Interviewer: The target is a DUF4426 domain-containing protein from Beggiatoa.

Target sequence: MRVLIYGFYALLLLTVSVKAEQAVFGDYVVHYAAIPTVAIPEEMAKKYQIMQGAHYGLLNVSVFQTAKEGADKAVFANISATMREANGKEQEILLRLVQETGISYVGVFPFREGASLTFTLMVDPNLQGTVQQITFSQSFFSD

Starting nanobody, numbered sequentially: EVQLVESGGGLVQAGGSLRLSCVASGIDDFRYTTAWYRQPPGNERDWVATIVGSVTKYADSVKGRFTVSRDNAKNTLYLQMNSLEPEDTATYYCWDNYRQIWGQGTLVTVSS

Structure prediction before any mutation:
Amino acid sequence: MRVLIYGFYALLLLTVSVKAEQAVFGDYVVHYAAIPTVAIPEEMAKKYQIMQGAHYGLLNVSVFQTAKEGADKAVFANISATMREANGKEQEILLRLVQETGISYVGVFPFREGASLTFTLMVDPNLQGTVQQITFSQSFFSD
Amino acid sequence: EVQLVESGGGLVQAGGSLRLSCVASGIDDFRYTTAWYRQPPGNERDWVATIVGSVTKYADSVKGRFTVSRDNAKNTLYLQMNSLEPEDTATYYCWDNYRQIWGQGTLVTVSS
């Protein structure tokens, strides 16, 4: 009689407080979040090659096509992101594709302590040529 | 094998105009070639303009002076630069956001 030893898989849970938001455009759902990089566990930041620093945030964007049956399907998209402080210049956040367990677009951005940043996402799901715009604001602190 | 090549840079007087081109080769989907950046001498690369589909967006410092456009049949991205100022002096790069690649750059020098 063989004793089964259950290997446990360490599910690396991201325990940071994240304002995860979504926007629905027809058959597509866009998920987005922006968090300080110091809130990311160091192991996760190393795994995904995320530069961490007291005044850097991470923007994460994912796009899904809704399904009538079964799970929504992750899709590619053409995405650009910009950010602005209330009295500052607009800057683009360079997004890179991450395809480990799905399709995510991630980018690191600088922030000034306590700054309120307004983000503008231009999203073309499945590269259909129909661009959807998402705007959201969030304040950032290094602690 | 995949390449972006910028051209059209040069020396121009303040108030002048230049049109930059970015030609892509070996690219199966040019729609991902979406943006112009610039790197002033001794500084980091700054965003200039983005075009996704038919929607354009510009850095505040260039709004009303620069226009980004594309010709997908020619795999070419354009940057029309008008009313050039000395602070526009930089090496200009195009960007493909799917392949995560830059072009070689084209130098623009604006003299007063």
């Amino acid at each position: 009689m063989r004793v089964l030893i259950y290997g446990f898989y360490a599910l690396l849970l991201l325990t940071v407080s994240v304002k995860a938001e979504q926007a629905v455009f027809g058959d597509y759902v866009v998920h987005y979040a922006a968090i300080p990089t110091v809130a990311i566990p160091e192991e996760m930041a190393k795994k995904y090659q995320i530069m961490q620093g007291a005044h850097y945030g991470l923007l994460n964007v994912s796009v899904f096509q809704t399904a009538k049956e079964g799970a929504d399907k992750a899709v590619f998209a053409n995405i650009s992101a910009t950010m602005r402080e209330a009295n500052g210049k607009e800057q683009e956040i360079l997004l890179r594709l991450v395809q480990e367990t799905g399709i995510s677009y991630v980018g690191v951005f600088p922030f000034r302590e306590g700054a309120s940043l307004t983000f503008t996402l231009m999203v073309d799901p499945n590269l259909q040529g129909t661009v959807q715009q998402i705007t959201f604001s969030q304040s950032f602190f290094s602690d | 094998e995949v390449q972006l090549v910028e051209s059209g840079g040069g020396l121009v007087q303040a108030g002048g105009s230049l049109r930059l081109s970015c030609v892509a080769s070996g690219i199966d989907d040019f729609r991902y070639t979406t943006a112009w950046y610039r790197q002033p001498p001794g500084n980091e690369r700054d965003w200039v303009a983005t075009i996704v589909g038919s929607v354009t967006k510009y850095a505040d410092s260039v709004k009303g002076r620069f226009t980004v456009s594309r010709d997908n049949a020619k795999n070419t991205l354009y940057l029309q630069m008008n009313s050039l100022e000395p602070e526009d002096t930089a090496t200009y790069y195009c960007w493909d956001n799917y392949r995560q690649i830059w072009g070689q750059g084209t130098l623009v020098t604006v003299s007063s």

Designer: All structures here are computed, so every binding effect is a prediction rather than a measurement.

Interviewer: What's the binding verdict on W95D?

Designer: Unfavorable: weaker predicted binding. The binder's Trp95, in CDR3, rests against target Leu94, which aspartate hardly reaches. Swapping a broad ring for a short, charged group probably uncovers that hydrophobic patch. The starting sequence remains the working design.

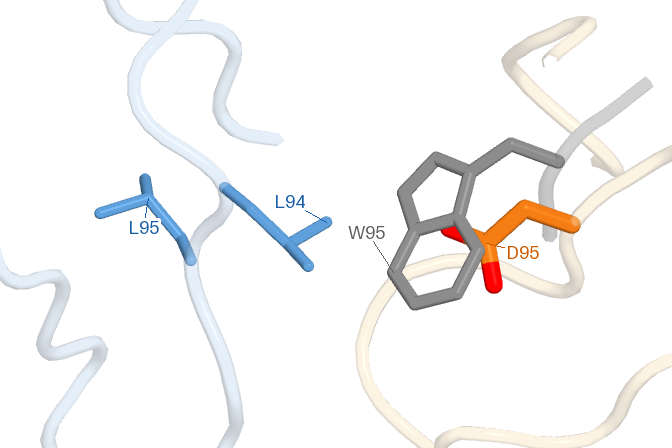
W95D beside target Leu94 and Leu95, with the old side chain gray, the new one orange and target residues blue. Throughout, dashed lines are the polar contacts of just the one model drawn; the text follows the consensus of the predictions, so the two can differ.

Interviewer: Would V52P be worth keeping?

Designer: No, predicted binding declines sharply. Val52 in CDR2 nestles against target Asn78, Met122 and Val131, and with proline no reliable complex emerges. Proline restricts the backbone and lacks an amide hydrogen, so it may distort the loop.

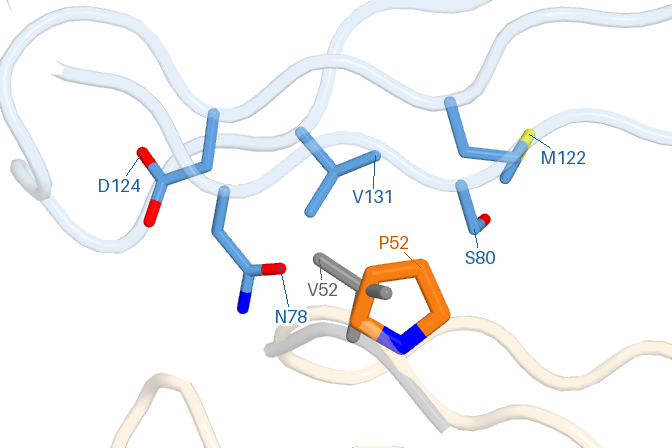
V52P with target Asn78, Met122 and Val131.

Interviewer: Do Y32N, G53V and R99H together make the association less stable?

Designer: No, it is predicted to become more stable, and this becomes the working design. In CDR2, Gly53 only grazed target Val131, whereas valine lies against Asp124, Gly129 and Val131. In CDR1, Tyr32 leaned on target Asn78 and Leu127, while asparagine just brushes Asn78. Position 99 in CDR3 makes no lasting contact either way.

Elsewhere, binder Thr33 and Asn97 gain hydrogen bonds to the target backbone at Ile79 and Leu95, respectively. Asn97 loses its bond to Asn78, and binder Tyr98 leaves target Phe76 and Leu97. The added packing at 53 is a plausible benefit, but this candidate cannot separate the mutations.

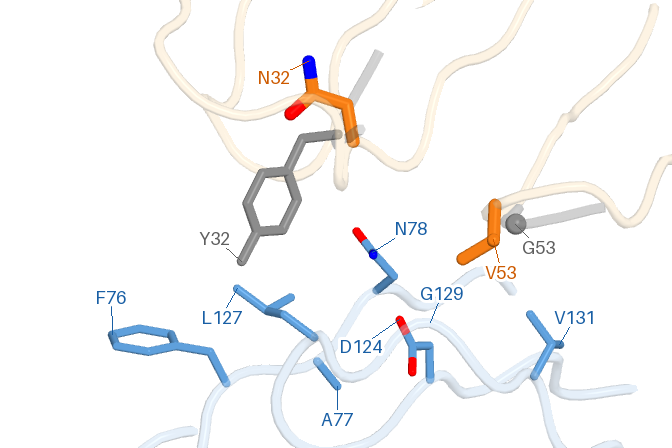
G53V and Y32N with target Asn78, Asp124, Leu127, Gly129 and Val131.

Interviewer: What outcome is expected for V52I, V53M and Y98D?

Designer: Binding is likely much impaired relative to the working design, with no dependable docking arrangement. Both CDR2 valines sat against the target, while Tyr98 only skimmed its Leu127. Larger side chains may crowd CDR2, though the new charge at 98 could also contribute.

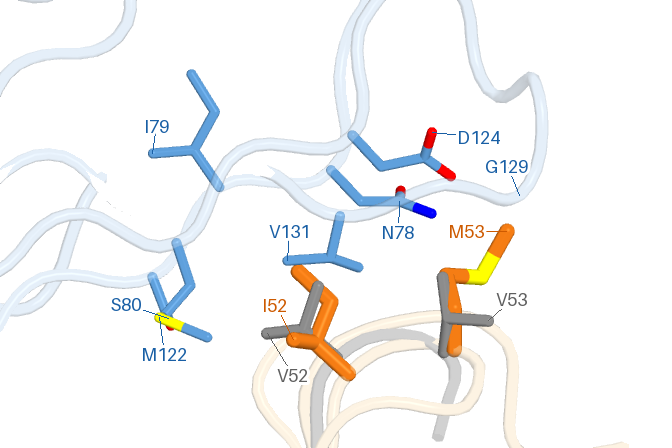
V53M and V52I with target Asn78, Met122, Asp124 and Val131.

Interviewer: Is combining R31K, T33Y and V52T likely to harm binding?

Designer: Yes, likely very harmful, and the binder has no clear placement. Arg31 in CDR1 had little contact, but Thr33 hydrogen-bonded to the backbone of target Ile79. Tyrosine may be too large there, and threonine at 52 brings a hydroxyl to a largely greasy patch. Either could be responsible.

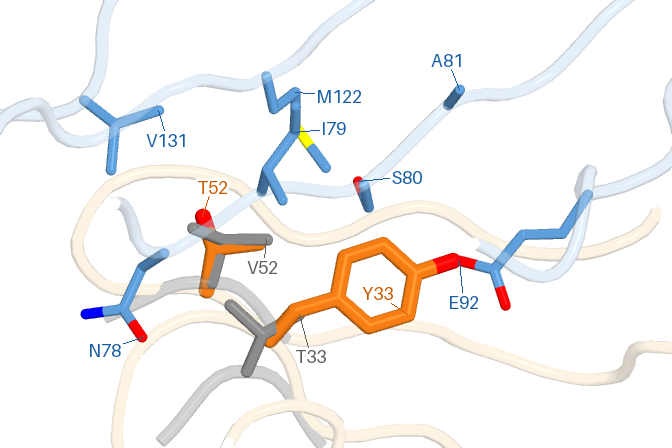
V52T and T33Y overlaid on the earlier pose, with target Asn78, Ile79, Met122 and Val131.

Interviewer: What's the verdict on R31T alone?

Designer: Favorable: stronger predicted binding, so it joins the working design. Arginine only brushed target Asn78, and threonine makes no persistent contact. Elsewhere, the binder's framework Asp46 gains a salt bridge with target Lys89. The binder may settle a little differently, but local contacts don't explain the gain.

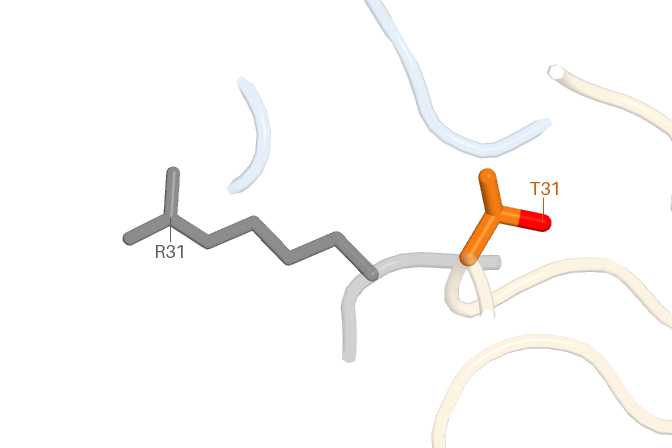
R31T, with the old binder overlaid on the new pose and no target residue near enough to draw.

Interviewer: Would N32I, N97G and Q100K be worth adopting together?

Designer: No, predicted binding falls steeply and no convincing complex forms. Asn32 was now resting on target Asn78, and Asn97 lightly touched target Ile79 and Leu95. Gln100 in CDR3 hydrogen-bonded to the Leu95 backbone and lay against target Arg96. Lysine might repel that arginine, and glycine might loosen CDR3, but the effects are entangled.

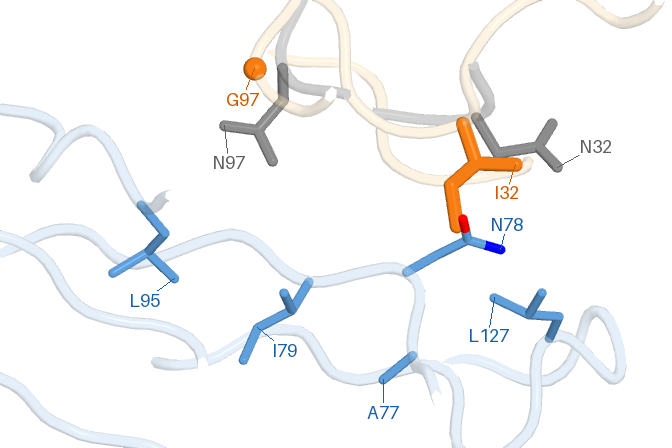
N32I and N97G overlaid on the earlier pose, with target Asn78, Ile79 and Leu95.

Interviewer: Does T33V destabilize the association?

Designer: Yes, it is predicted to be far less stable, with no well-defined pose. Valine is nearly threonine's shape but has a methyl in place of the hydroxyl. That points to Thr33's hydrogen bond with the target's Ile79 backbone as an important anchor.

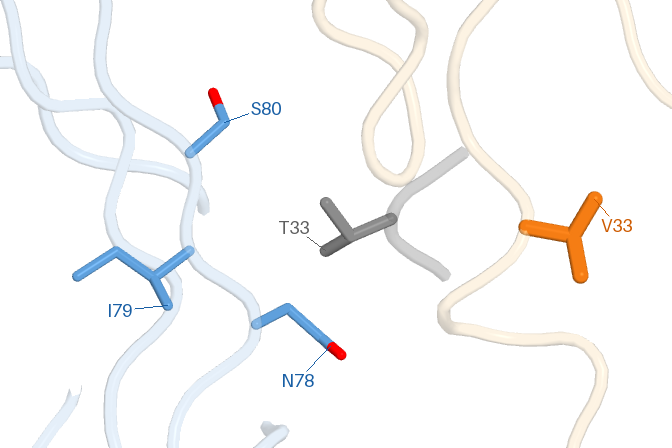
T33V overlaid on the earlier pose, with target Asn78, Ile79 and Ser80.

Interviewer: How should A35K, V52F and N97I compare with the working design?

Designer: They likely impair binding severely, despite new contacts. Ala35 in CDR1 hardly reached target Glu92, while lysine forms a salt bridge with it and a hydrogen bond to Ser80. Phe52 keeps valine's partners and spreads onto target Ile79, Ser80, Val123 and Asp124. Ile97, like asparagine, touches only lightly.

However, the binder shifts, losing both the bond from its Thr33 to target Ile79 and the bridge from its Asp46 to target Lys89. The added bulk may displace it from a better fit.

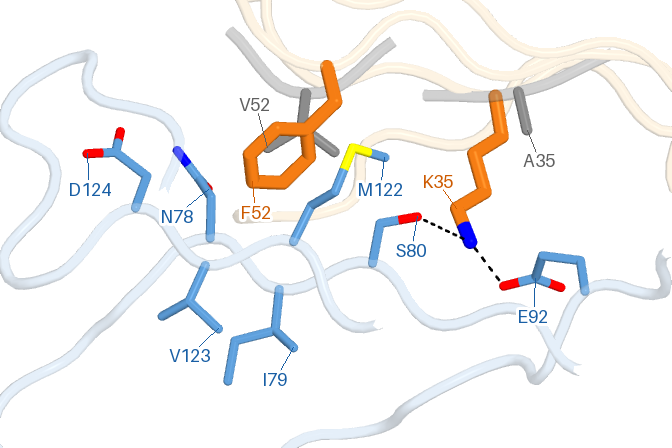
V52F and A35K with target Asn78, Ser80, Glu92 and Met122.

Interviewer: Is V53Y likely to be harmful?

Designer: Yes, the prediction is much worse, without a trustworthy pose. Val53 fits against target Asn78, Asp124, Gly129 and Val131, a site that is probably too confined for an aromatic ring.

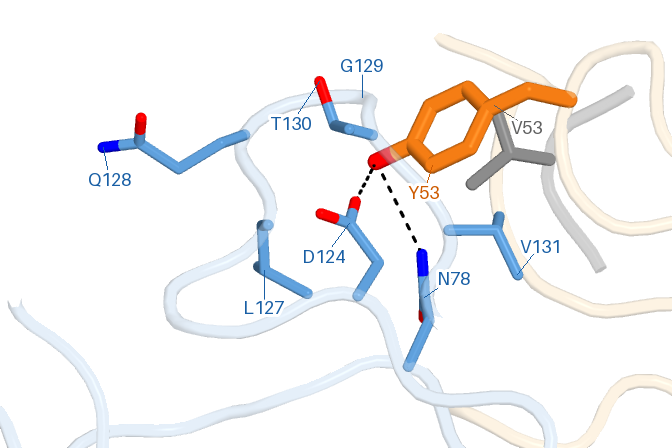
V53Y with target Asn78, Asp124, Gly129 and Val131.

Interviewer: What's the verdict on N97F?

Designer: Strongly unfavorable: much weaker predicted binding, and no settled complex. Asn97 only grazes target Ile79 and Leu95, so lost packing explains little. The ring may not fit, or CDR3 may need a polar group here.

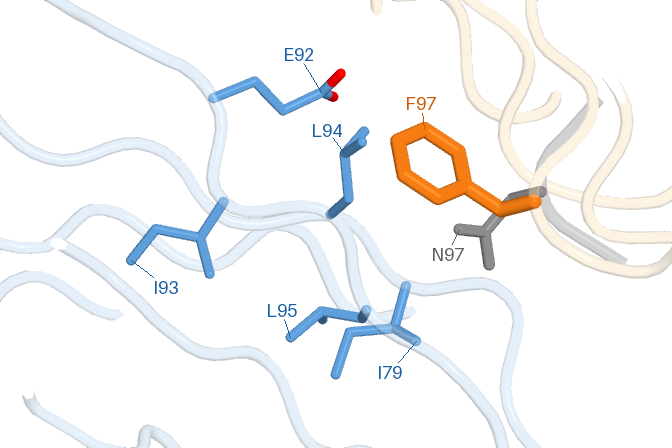
N97F overlaid on the earlier pose, with target Ile79, Leu94 and Leu95.

Interviewer: Would N97V be worth keeping?

Designer: No, predicted binding drops heavily and the docking is again uncertain. Valine is small, so bulk alone cannot account for both substitutions. Asparagine's amide may support the loop's shape or sit well beside the target backbone, where it made a hydrogen bond earlier.

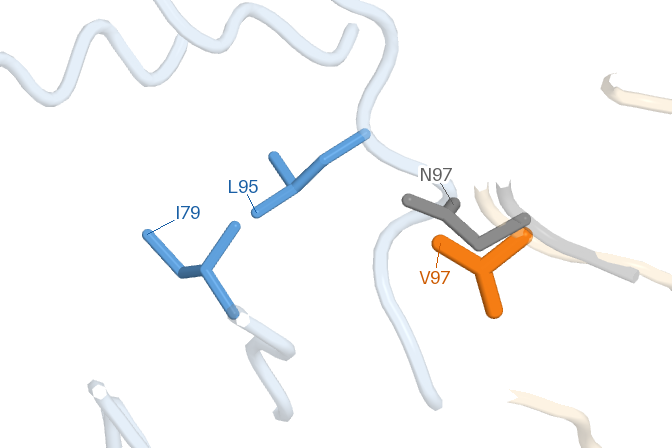
N97V overlaid on the earlier pose, with target Ile79 and Leu95.

Interviewer: Does Y58D make the association less stable?

Designer: No, it is modelled as more stable, and the working design takes it on. Both tyrosine and aspartate at this CDR2 position only skim target Glu90, and binder Val55 loses contact with target Met122. The contacts offer no explanation for the improvement.

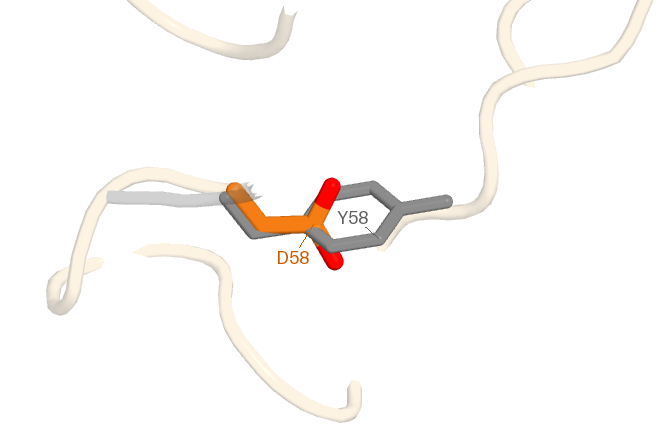
Y58D, with no target residue near enough to draw.

Interviewer: What is the expected outcome of Q100T?

Designer: Likely far weaker binding than the working design, with no reliable placement. Gln100 reaches the backbone of target Leu95 and lies along Arg96. Threonine is also polar, but probably too short to do the same.

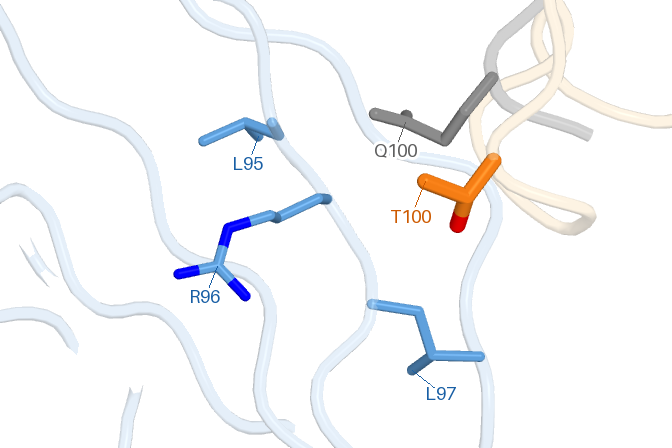
Q100T with target Leu95, Arg96 and Leu97.

Interviewer: Is V52M likely to hurt binding?

Designer: Yes, the predicted loss is large. Methionine retains target Asn78, Met122 and Val131 and adds Ile79 and Ser80. Yet binder Thr33 loses its backbone hydrogen bond, and framework Tyr37 and Trp47 lose contact with target Leu94 and Gln91, respectively. As with the phenylalanine candidate, extra bulk seems to cost contacts elsewhere.

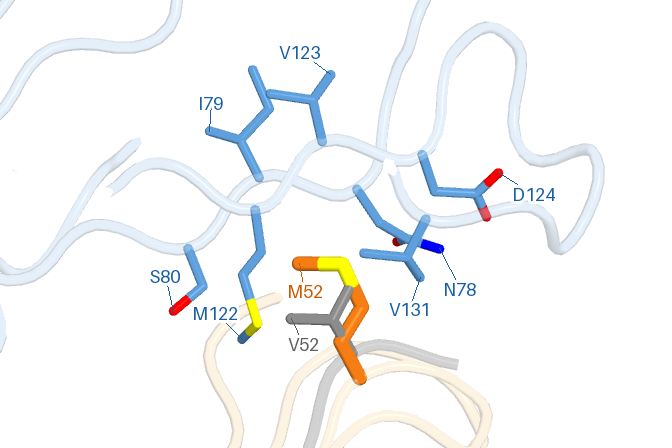
V52M with target Asn78, Ile79, Ser80, Met122 and Val131.

Interviewer: What's the binding verdict on V55N?

Designer: Very unfavorable: far weaker predicted binding. Both residues at this CDR2 position sit against target Val131, so the contacts alone don't explain it. A polar amide may be a poor partner for that hydrophobic side chain.

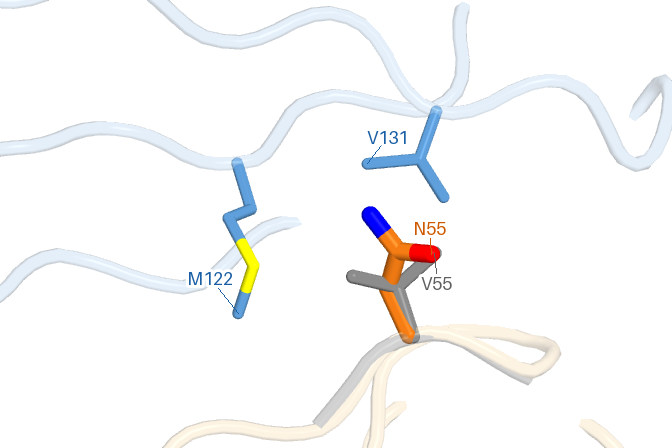
V55N with target Met122 and Val131.

Interviewer: Would T31I, V52T and D58P be worth keeping as a set?

Designer: No, predicted binding declines greatly and no credible pose remains. Thr31 and Asp58 had only glancing contacts, while Val52 sat against target Asn78, Met122 and Val131. V52T has now appeared in two much weaker candidates, but never alone, and proline could also strain the backbone.

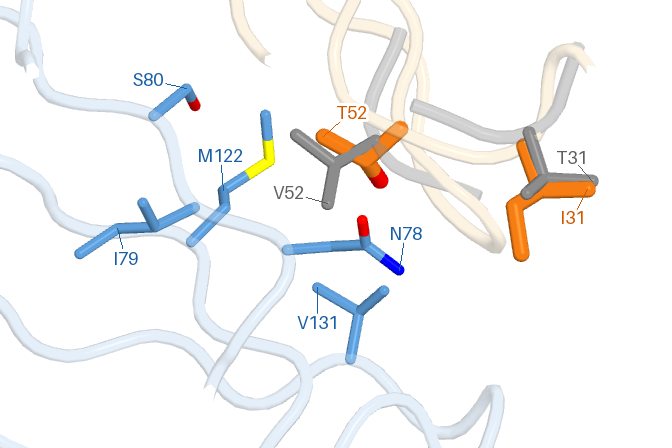
V52T and T31I overlaid on the earlier pose, with target Asn78, Met122 and Val131.

Interviewer: Does V53G make the association less stable?

Designer: Yes, much less stable in the prediction, with no clear docking. Glycine removes the side chain that met target Asn78, Asp124, Gly129 and Val131, and it may loosen the loop. The starting nanobody docked with glycine here, but this reversal suggests the working design depends on valine.

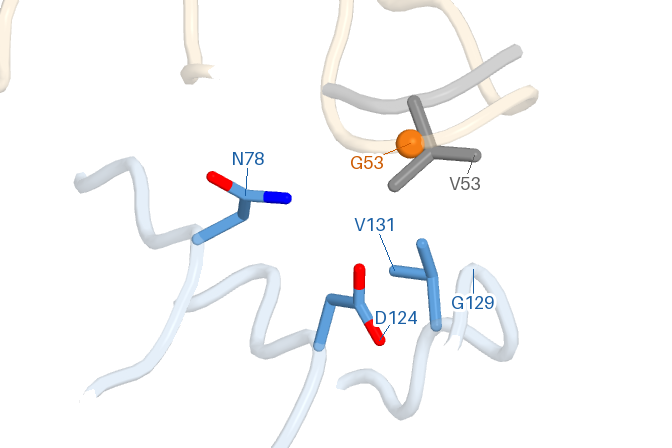
V53G with target Asn78, Asp124, Gly129 and Val131.

Interviewer: Which design comes out best overall?

Designer: The one carrying R31T, Y32N, G53V, Y58D and R99H. It is predicted to bind far better than the start, and its modelled interface is well defined.

Final sequence: EVQLVESGGGLVQAGGSLRLSCVASGIDDFTNTTAWYRQPPGNERDWVATIVVSVTKDADSVKGRFTVSRDNAKNTLYLQMNSLEPEDTATYYCWDNYHQIWGQGTLVTVSS

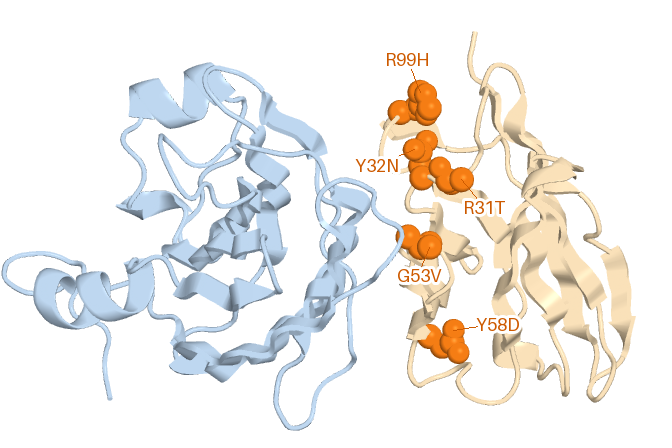
The final complex, with the target pale blue, the binder pale orange and the mutated side chains as orange spheres.

Interviewer: What does this target want from a binder?

Designer: The predictions favor compact hydrophobic side chains in CDR2: valines at 52, 53 and 55, all meeting target Val131, with Val52 also against Met122 and Asn78. They favor polar groups that reach the target's backbone, Thr33 for Ile79 and Gln100 for Leu95. Binder Trp95 covers target Leu94, and asparagine is preferred at 97 despite its light contact.

The modelled interface also rests on positions that no candidate varies. Binder Tyr37 and Thr50 hydrogen-bond to target Glu92, and Trp47 lies across target Thr82 and Glu90 through Glu92. Binder Asp46, Lys57 and Asp60 pair with target Lys89, Glu90 and Arg84, respectively. At the margins, Thr31 and Asp58 are favored for reasons the contacts leave unclear.

The predictions argue against proline or extra bulk at 52, glycine or a large ring at 53, and a polar amide at 55. They also disfavor removing the hydroxyl at 33, putting aspartate at 95, making 97 hydrophobic or shortening 100. Added contacts appear to be a poor trade when they cost the existing anchors.